# Fitting an antibody to the acidic face of an acyl carrier protein

A surface crowded with carboxylates is awkward to bind, because each one that gets buried must be compensated for the water it loses. This site on the acyl carrier protein of *Falseniella ignava* mixes such groups with a small hydrophobic patch and a couple of arginines. Our binder is an antibody Fv. Every structure and every change in binding described here is a computational prediction, unconfirmed by measurement.

Target: MNENSETYTVVRDMIVERFGVEEEKVAPSMTFDDLGADSLDVVELVMDIEDRFDIQFDDDRIGELNNIADAIDYIEELKGA

Starting design: VH: QVQLVQSGAEVKKPGSSVKVSCKASGGSISDTRVSWVRQAPGQGLEWMGWISATSGIINYAQKFQGRVIITADESSNTAYMELNSLKSEDTAVYYCAKAPGRSSYYSELSSPRILAIWGQGTMVTVSS VL: DIVLTQTPLSLPVSLGDQASISCRSSQSLSELRAILTRHWYLQKPGQSPKLLIYKLSNRASGVPDRFSGSGSGTDFTLKISRVEAEDLGVYFCSQAPSPRVWTFGAGTKLELK

Backbone model:
Amino acid sequence: MNENSETYTVVRDMIVERFGVEEEKVAPSMTFDDLGADSLDVVELVMDIEDRFDIQFDDDRIGELNNIADAIDYIEELKGA
Amino acid sequence: QVQLVQSGAEVKKPGSSVKVSCKASGGSISDTRVSWVRQAPGQGLEWMGWISATSGIINYAQKFQGRVIITADESSNTAYMELNSLKSEDTAVYYCAKAPGRSSYYSELSSPRILAIWGQGTMVTVSS
Amino acid sequence: DIVLTQTPLSLPVSLGDQASISCRSSQSLSELRAILTRHWYLQKPGQSPKLLIYKLSNRASGVPDRFSGSGSGTDFTLKISRVEAEDLGVYFCSQAPSPRVWTFGAGTKLELK
Repeated sequence: MNENSETYTVVRDMIVERFGVEEEKVAPSMTFDDLGADSLDVVELVMDIEDRFDIQFDDDRIGELNNIADAIDYIEELKGA
Repeated sequence: QVQLVQSGAEVKKPGSSVKVSCKASGGSISDTRVSWVRQAPGQGLEWMGWISATSGIINYAQKFQGRVIITADESSNTAYMELNSLKSEDTAVYYCAKAPGRSSYYSELSSPRILAIWGQGTMVTVSS
Repeated sequence: DIVLTQTPLSLPVSLGDQASISCRSSQSLSELRAILTRHWYLQKPGQSPKLLIYKLSNRASGVPDRFSGSGSGTDFTLKISRVEAEDLGVYFCSQAPSPRVWTFGAGTKLELK
């Protein structure tokens, strides 16, 4: 999906920048625990994503996101709404 | 260390437009978003919108949607705010503001929602 | 629409007094989002606003430790333990919980009696 590829690329670049991981090691199945992210890190990333895509995450849904793929799916859901 | 220098005061007639410039020095206009905030005489602060020069993403406050145009020119290191169809209520000081860049000294302040750096303000007076 | 109600709007003090300025949001936020999106600015006479407190309780560079920020729920507070002449001006609370929702309080003028 071109839109999914575009969203993934943007979010991957944000993750690389924030967490200092190698771009090639970022994958959709990667969890936030794999990144060493605590709850504050995740909310800060979410706020950057909200600004980039002009969307608003539901705070209850943030806790339900297990990996990068879950985040991408939710971003696409919010872009479509 | 980044400084934002704005264009000079302007006097405008109702129905006209104004374009205020905001030039960065000691850093890049594009490393973080540029926000525009205005303050009518004796009043509080009112957010107008922001631009990310790197991504080209722009957000406007609902009140100004359709009247404000925010742009940036990376080659001149300058952001602009244009407000159209001016009314006397638009008499205000207009500020540009931004977070500092991705310098390691201020990384926690690089959030675009934290306005650590402010221009000196541009007074726009709208009168007949 | 989201409103920040700032009280008091005018706060007359003597130098050396304690001062407390309150800000109440009409919107409830999660604890972490509330912490990350609530800030304070000081505008001294004839100057641009300056960042004072960010992310609820962190002092910006150069801000003396007599300034402190705190909050819970919909309420957040700025305190000055001993007011000095350089502290006079207008204090604005702010909250920016989403890309298009950026709100400032009406301001509190801290001034000499």

Binder residues carry H: or L: for the heavy or light chain, and target residues have no prefix. Numbering runs sequentially along each chain.

In the starting model, H:Arg33, H:Arg102, H:Arg113, L:Arg33, L:Lys55 and L:Arg100 form salt bridges with the target, while CDR-L1 lies across Leu40, Val43 and Met47. Each variant builds on the running best and is compared with it.

## 1. H:I57R

For the H:I57R variant, the predicted strength of binding persists. In CDR-H2, H:Ile57 only grazes Asp51 and Arg52, whereas arginine rests against Phe53. The new charge finds no salt bridge, and the starting design remains the running best.

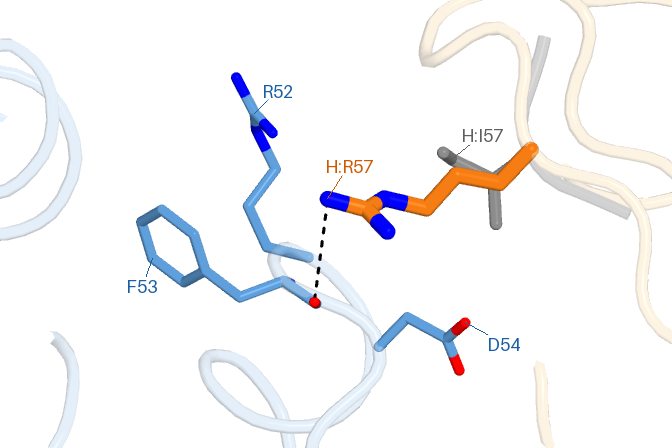
H:I57R near Arg52, Phe53 and Asp54, with the old binder overlaid on the new pose (old side chain gray, new orange, target blue). The close-ups each come from a single predicted structure, whose polar contacts are dashed; some don't hold up in repeat predictions, and the text doesn't count them.

## 2. H:I57W, H:R113H and L:P99R

The model suggests that H:I57W, H:R113H and L:P99R together leave affinity about where it was. The tryptophan lies against Asp51 and Arg52, and L:Arg99 trades proline's contacts with Glu50 and Asp51 for Gln56 and a hydrogen bond to the Ile55 backbone. The histidine, however, gives up H:Arg113's hold on Met47, Glu50 and Asp51. Gains and losses may cancel, and nothing is kept.

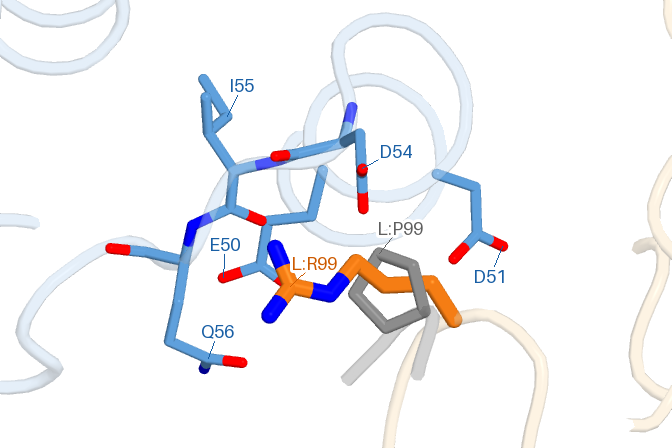
L:P99R with Glu50, Asp51, Ile55 and Gln56.

## 3. H:N59R

The computed call on H:N59R is favorable. The CDR-H2 asparagine hardly reaches Asp54. Arginine packs against it, forms a salt bridge with it, and hydrogen-bonds to the backbone of Asp51 and Arg52. A long side chain with several donors plausibly suits this helix end, where carbonyls and a carboxylate lie close together. This becomes the running best.

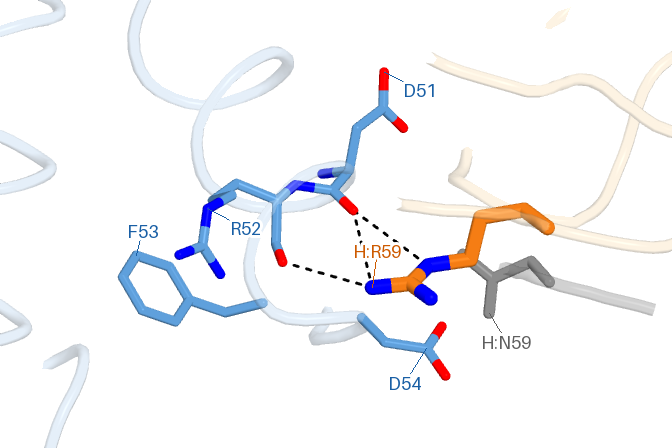
H:N59R beside the stretch from Asp51 to Asp54.

## 4. L:T37I

The modeled complex suggests that L:T37I does not appreciably change binding. Threonine and isoleucine both touch Met47 from CDR-L1, so the greasier side chain gains no new partner. Threonine stays.

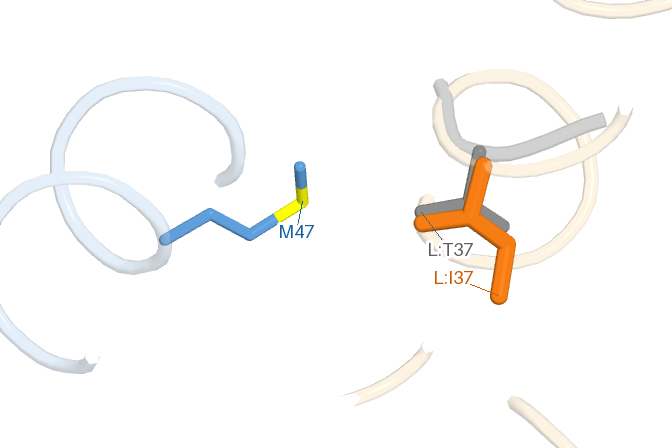
L:T37I next to Met47.

## 5. L:L36H

For the L:L36H variant, predicted affinity falls sharply. This CDR-L1 leucine sits against Leu40, Val43, Glu44 and Met47. Histidine keeps those neighbors and even hydrogen-bonds to Glu44, but L:Arg33 and L:Thr37 lose touch with Met47. Burying a polar ring on a mostly hydrophobic patch probably costs more than the new bond repays. Leucine stays.

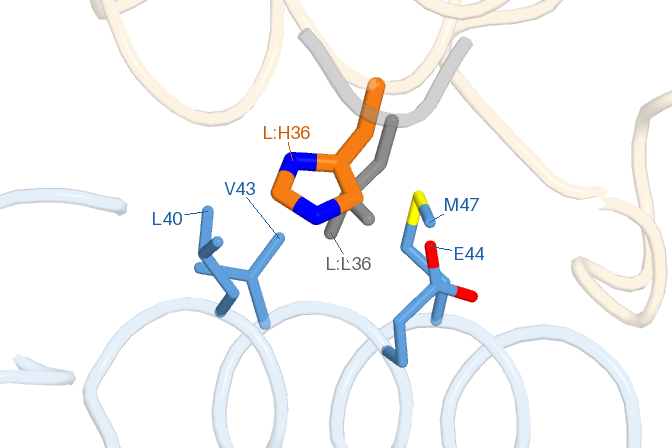
L:L36H among Leu40, Val43, Glu44 and Met47.

## 6. H:L109T

For the H:L109T variant, the computed strength of binding grows. The CDR-H3 leucine has no stable contact with the target, and threonine merely brushes Arg18, so the contacts do not explain the gain. H:L109T joins H:N59R in the running best.

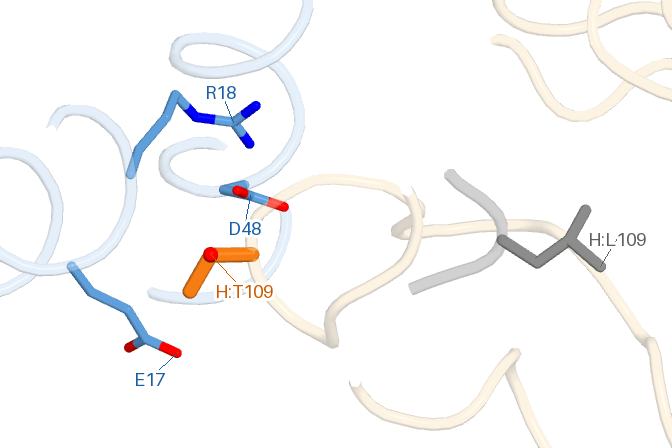
H:L109T with Glu17, Arg18 and Asp48, the old binder overlaid on the new pose.

## 7. H:I57R, H:S107R and H:E108Y

The model suggests that H:I57R, H:S107R and H:E108Y leave affinity far lower than before. H:Arg57 replaces packing against Arg52 with a bond to its backbone, bringing two positive charges close. H:Arg107, unlike serine, reaches the Glu17 and Arg18 backbone and leans on Arg18, while position H:108 stays unengaged. Elsewhere, H:Trp50 loses Asp51.

Repulsion from the target's arginines is a plausible cause, though no single mutation can be blamed. All three are dropped.

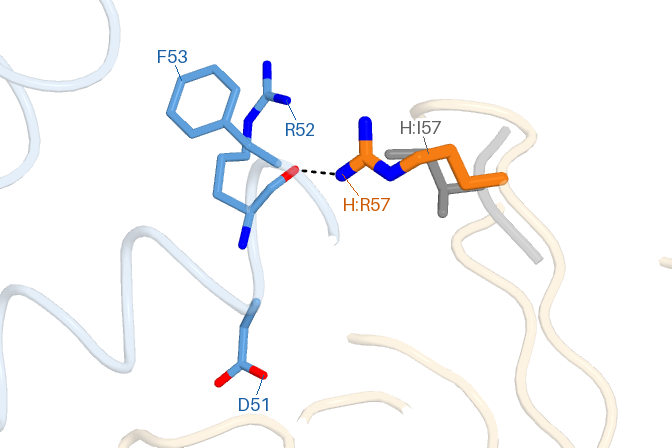
H:I57R with Asp51, Arg52 and Phe53, the old binder overlaid on the new pose.

## 8. H:R59N

The predicted effect of H:R59N on binding is unfavorable. Asparagine retains a hydrogen bond to the Asp51 backbone but loses the one to Arg52 and the packing against Asp54. This reversal supports the idea that reach matters here, and arginine stays.

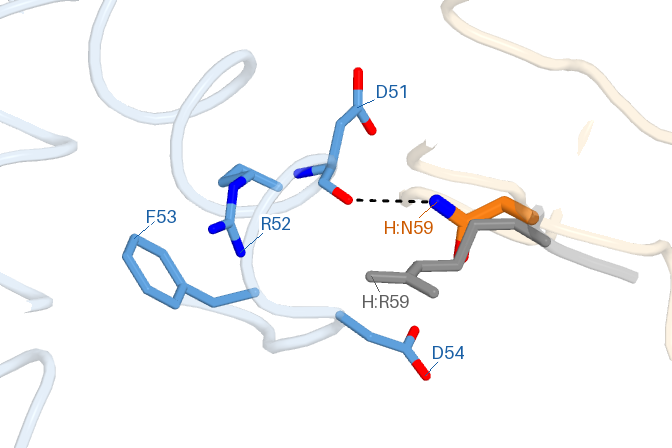
H:R59N alongside Asp51, Arg52, Phe53 and Asp54.

## 9. L:L32A, L:A96Y and L:W102H

In the modeled complex, L:L32A, L:A96Y and L:W102H leave binding essentially unchanged. Shortening L:Leu32 gives up Ser39 and Leu40 but keeps Val43. Neither CDR-L3 position engages the target steadily, before or after. Packing against Asp51 passes from H:Arg33 and H:Trp50 to H:Pro112 and H:Arg113, perhaps an even trade. The set is not kept.

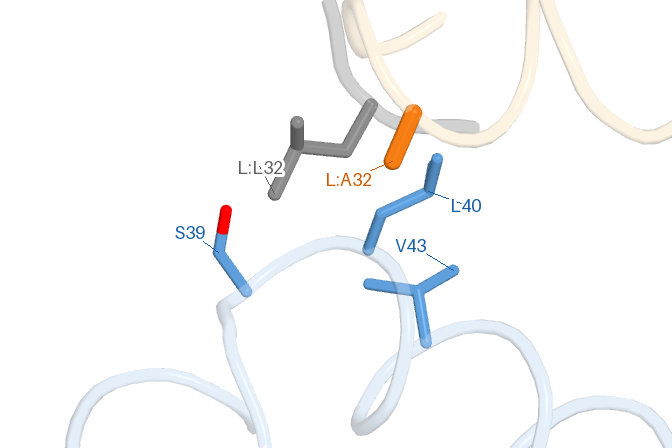
L:L32A facing Ser39, Leu40 and Val43.

## 10. H:S111Y

For the H:S111Y variant, expected affinity stays level. Serine and tyrosine both just skim Glu44 from CDR-H3, so the ring adds bulk without a firmer contact. Serine remains.

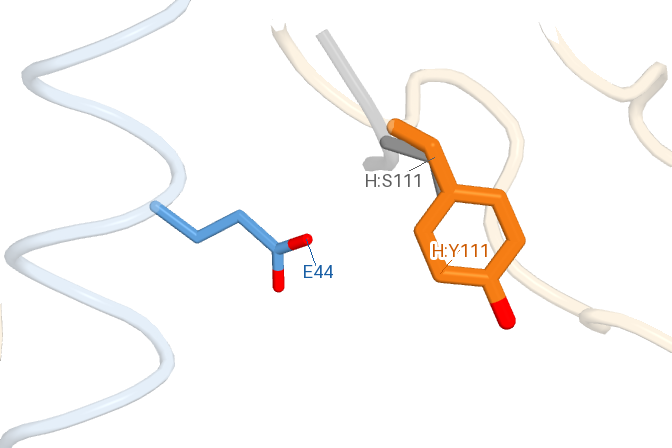
H:S111Y near Glu44.

## 11. L:R33T

For the L:R33T variant, the predicted strength of binding shrinks dramatically. From CDR-L1, L:Arg33 bridges Glu50 and Asp59, a job for which threonine lacks both length and charge. The model cannot place this variant reliably, so its new contacts are unknown and that explanation is tentative. Arginine is retained.

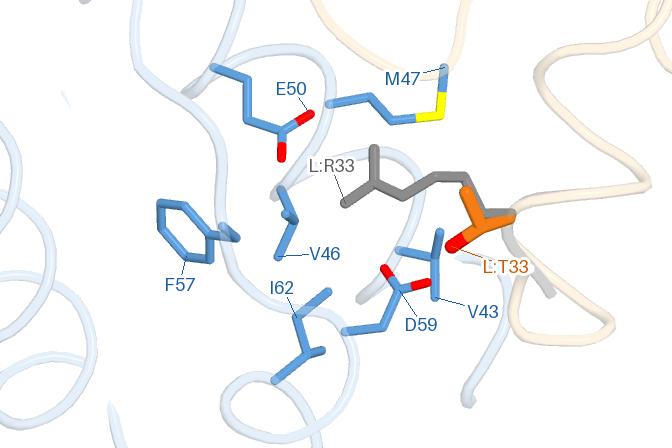
L:R33T with target residues including Glu50, Phe57 and Asp59.

## 12. H:S55Y, L:L32A and L:A96Y

The model suggests that H:S55Y, L:L32A and L:A96Y leave affinity higher than before. Two previously idle positions now make hydrogen bonds, H:Tyr55 to Glu17 and L:Tyr96 to Asp51, while L:Ala32 again keeps only Val43. H:Arg113 exchanges its bonds to Glu50 and the Met47 backbone for salt bridges with Glu44 and Asp48, despite approaching Arg18.

It is tempting to credit H:S55Y, since variant 9 shares the other two mutations, but that variant also carries L:W102H. All three enter the running best as a group.

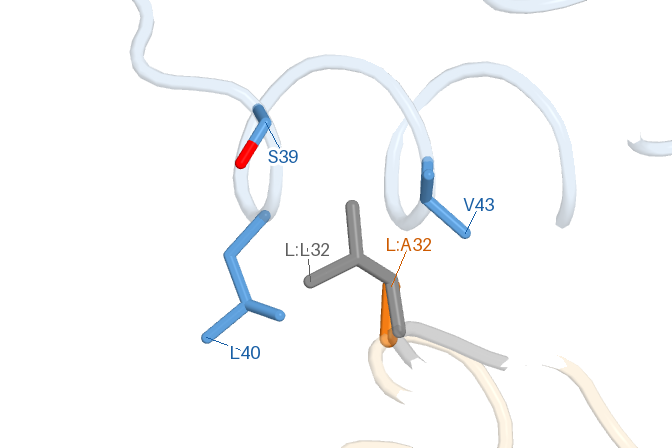
L:L32A with Ser39, Leu40 and Val43.

## 13. H:S107R

The computed call on H:S107R is neutral. Neither serine nor arginine holds a target contact from this CDR-H3 position in the current design. Extra positive charge seems to offer little without a partner, and the mutation is dropped.

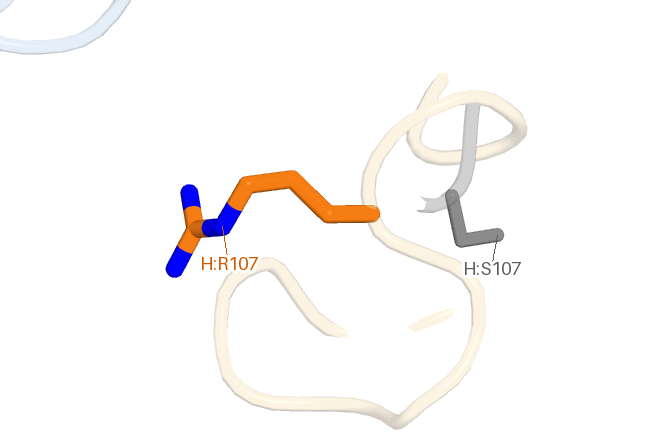
H:S107R, with no target residue near enough to draw.

## 14. L:R33Y

The modeled complex suggests that L:R33Y greatly loosens binding. Tyrosine nestles against Val43, Met47, Asp59 and Ile62, but forfeits the salt bridges to Glu50 and Asp59 and a hydrogen bond to the Phe57 backbone. Broader packing apparently cannot replace that polar network, and the running best stands.

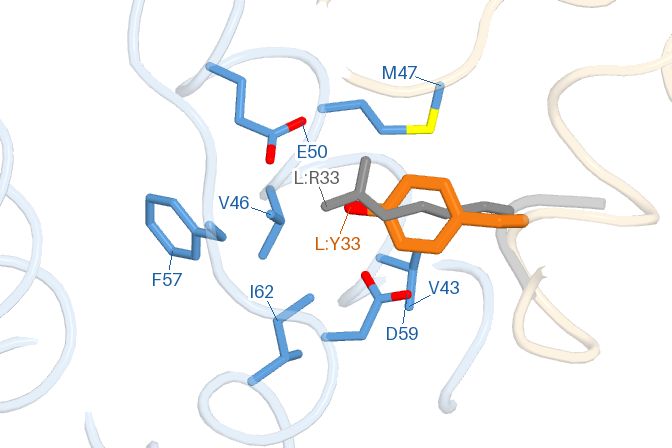
L:R33Y amid Val43, Met47, Glu50, Phe57, Asp59 and Ile62.

## 15. H:S111T, L:R33V and L:S98N

For the variant combining H:S111T, L:R33V and L:S98N, predicted affinity falls steeply. H:Thr111 loses the hydrogen bond that serine now makes to Glu44. L:Val33 abandons arginine's network and scarcely reaches Val43, while L:Asn98 firms up a marginal contact with Gln56. H:Arg59 also loses its backbone bonds.

Variants 11 and 14 make L:R33V the likeliest cause, though the others may contribute. None is kept.

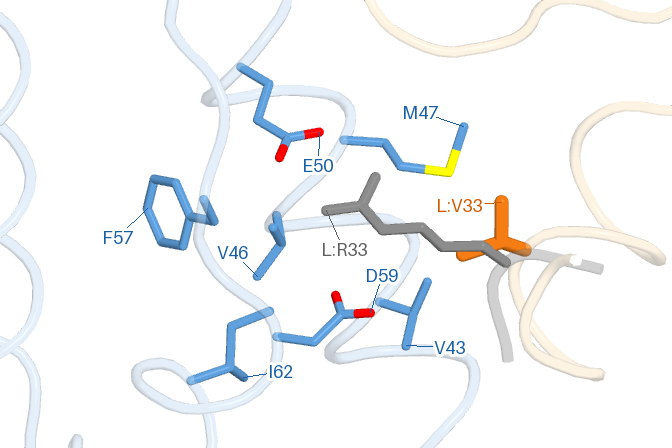
L:R33V with Val43, Glu50, Phe57 and Asp59.

## 16. L:Y96K

For the L:Y96K variant, the modeled strength of binding persists. Lysine loses tyrosine's hydrogen bond and packing with Asp51 and only grazes Met47. Those contacts may be dispensable, or the added charge may offset their loss. Tyrosine stays.

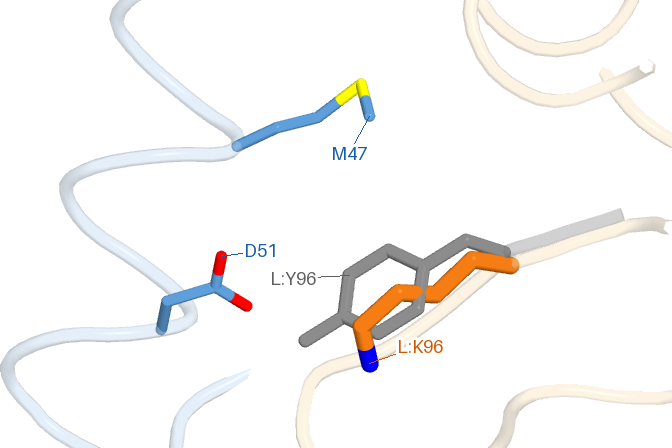
L:Y96K near Met47 and Asp51.

## 17. L:R100Y

The model suggests that L:R100Y leaves affinity lower than before. This CDR-L3 arginine pairs with Asp54, whereas tyrosine finds no lasting contact. L:Ser98 gains a hydrogen bond to Asp51, but H:Arg59 loses one to Arg52, and L:Pro99 leaves Glu50. The missing salt bridge is the simplest explanation, and arginine is retained.

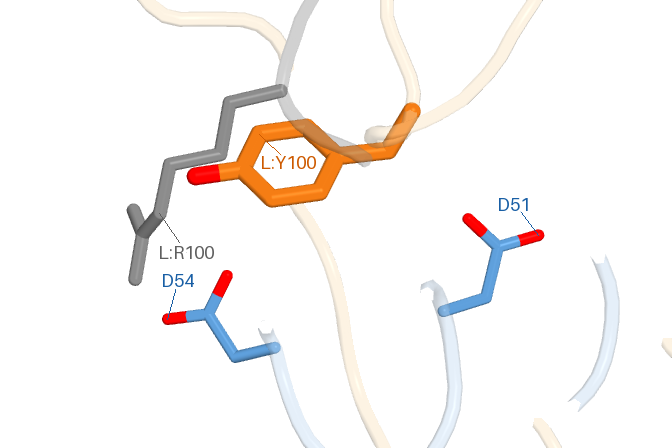
L:R100Y with Asp51 and Asp54.

## What this target wants from a binder

The overall best is variant 12, which carries H:S55Y, H:N59R, H:L109T, L:L32A and L:A96Y. It is predicted to bind far better than the start, with a confidently modeled interface.

Final design: VH: QVQLVQSGAEVKKPGSSVKVSCKASGGSISDTRVSWVRQAPGQGLEWMGWISATYGIIRYAQKFQGRVIITADESSNTAYMELNSLKSEDTAVYYCAKAPGRSSYYSETSSPRILAIWGQGTMVTVSS VL: DIVLTQTPLSLPVSLGDQASISCRSSQSLSEARAILTRHWYLQKPGQSPKLLIYKLSNRASGVPDRFSGSGSGTDFTLKISRVEAEDLGVYFCSQYPSPRVWTFGAGTKLELK

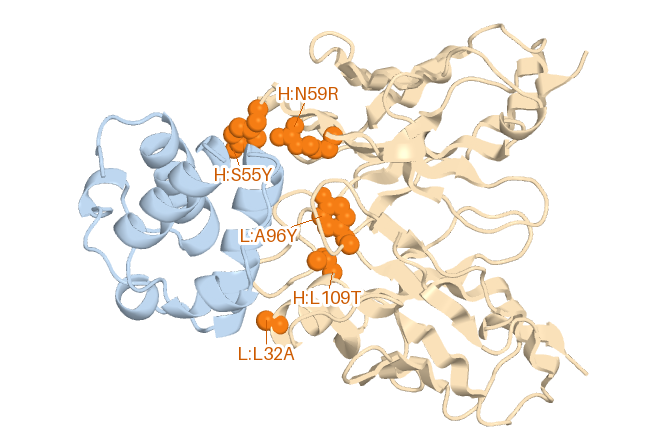
The final complex, with the target pale blue, the binder pale orange and the side chains that differ from the start as orange spheres.

Above all, the predictions favor arginines that reach specific partners: L:Arg33 between Glu50 and Asp59, L:Arg100 at Asp54, and H:Arg59 at the Asp51 and Arg52 backbone. On the hydrophobic patch, they strongly prefer nonpolar leucine to histidine at L:36. They also favor threonine at H:109, for unclear reasons, and H:Tyr55, L:Ala32 and L:Tyr96 as a set, although L:96 tolerates lysine.

They argue against swapping those arginines for short or aromatic side chains, and suggest caution with new positive charge near Arg18 and Arg52. Even on this acidic surface, charge or bulk without a suitable partner brings little predicted benefit.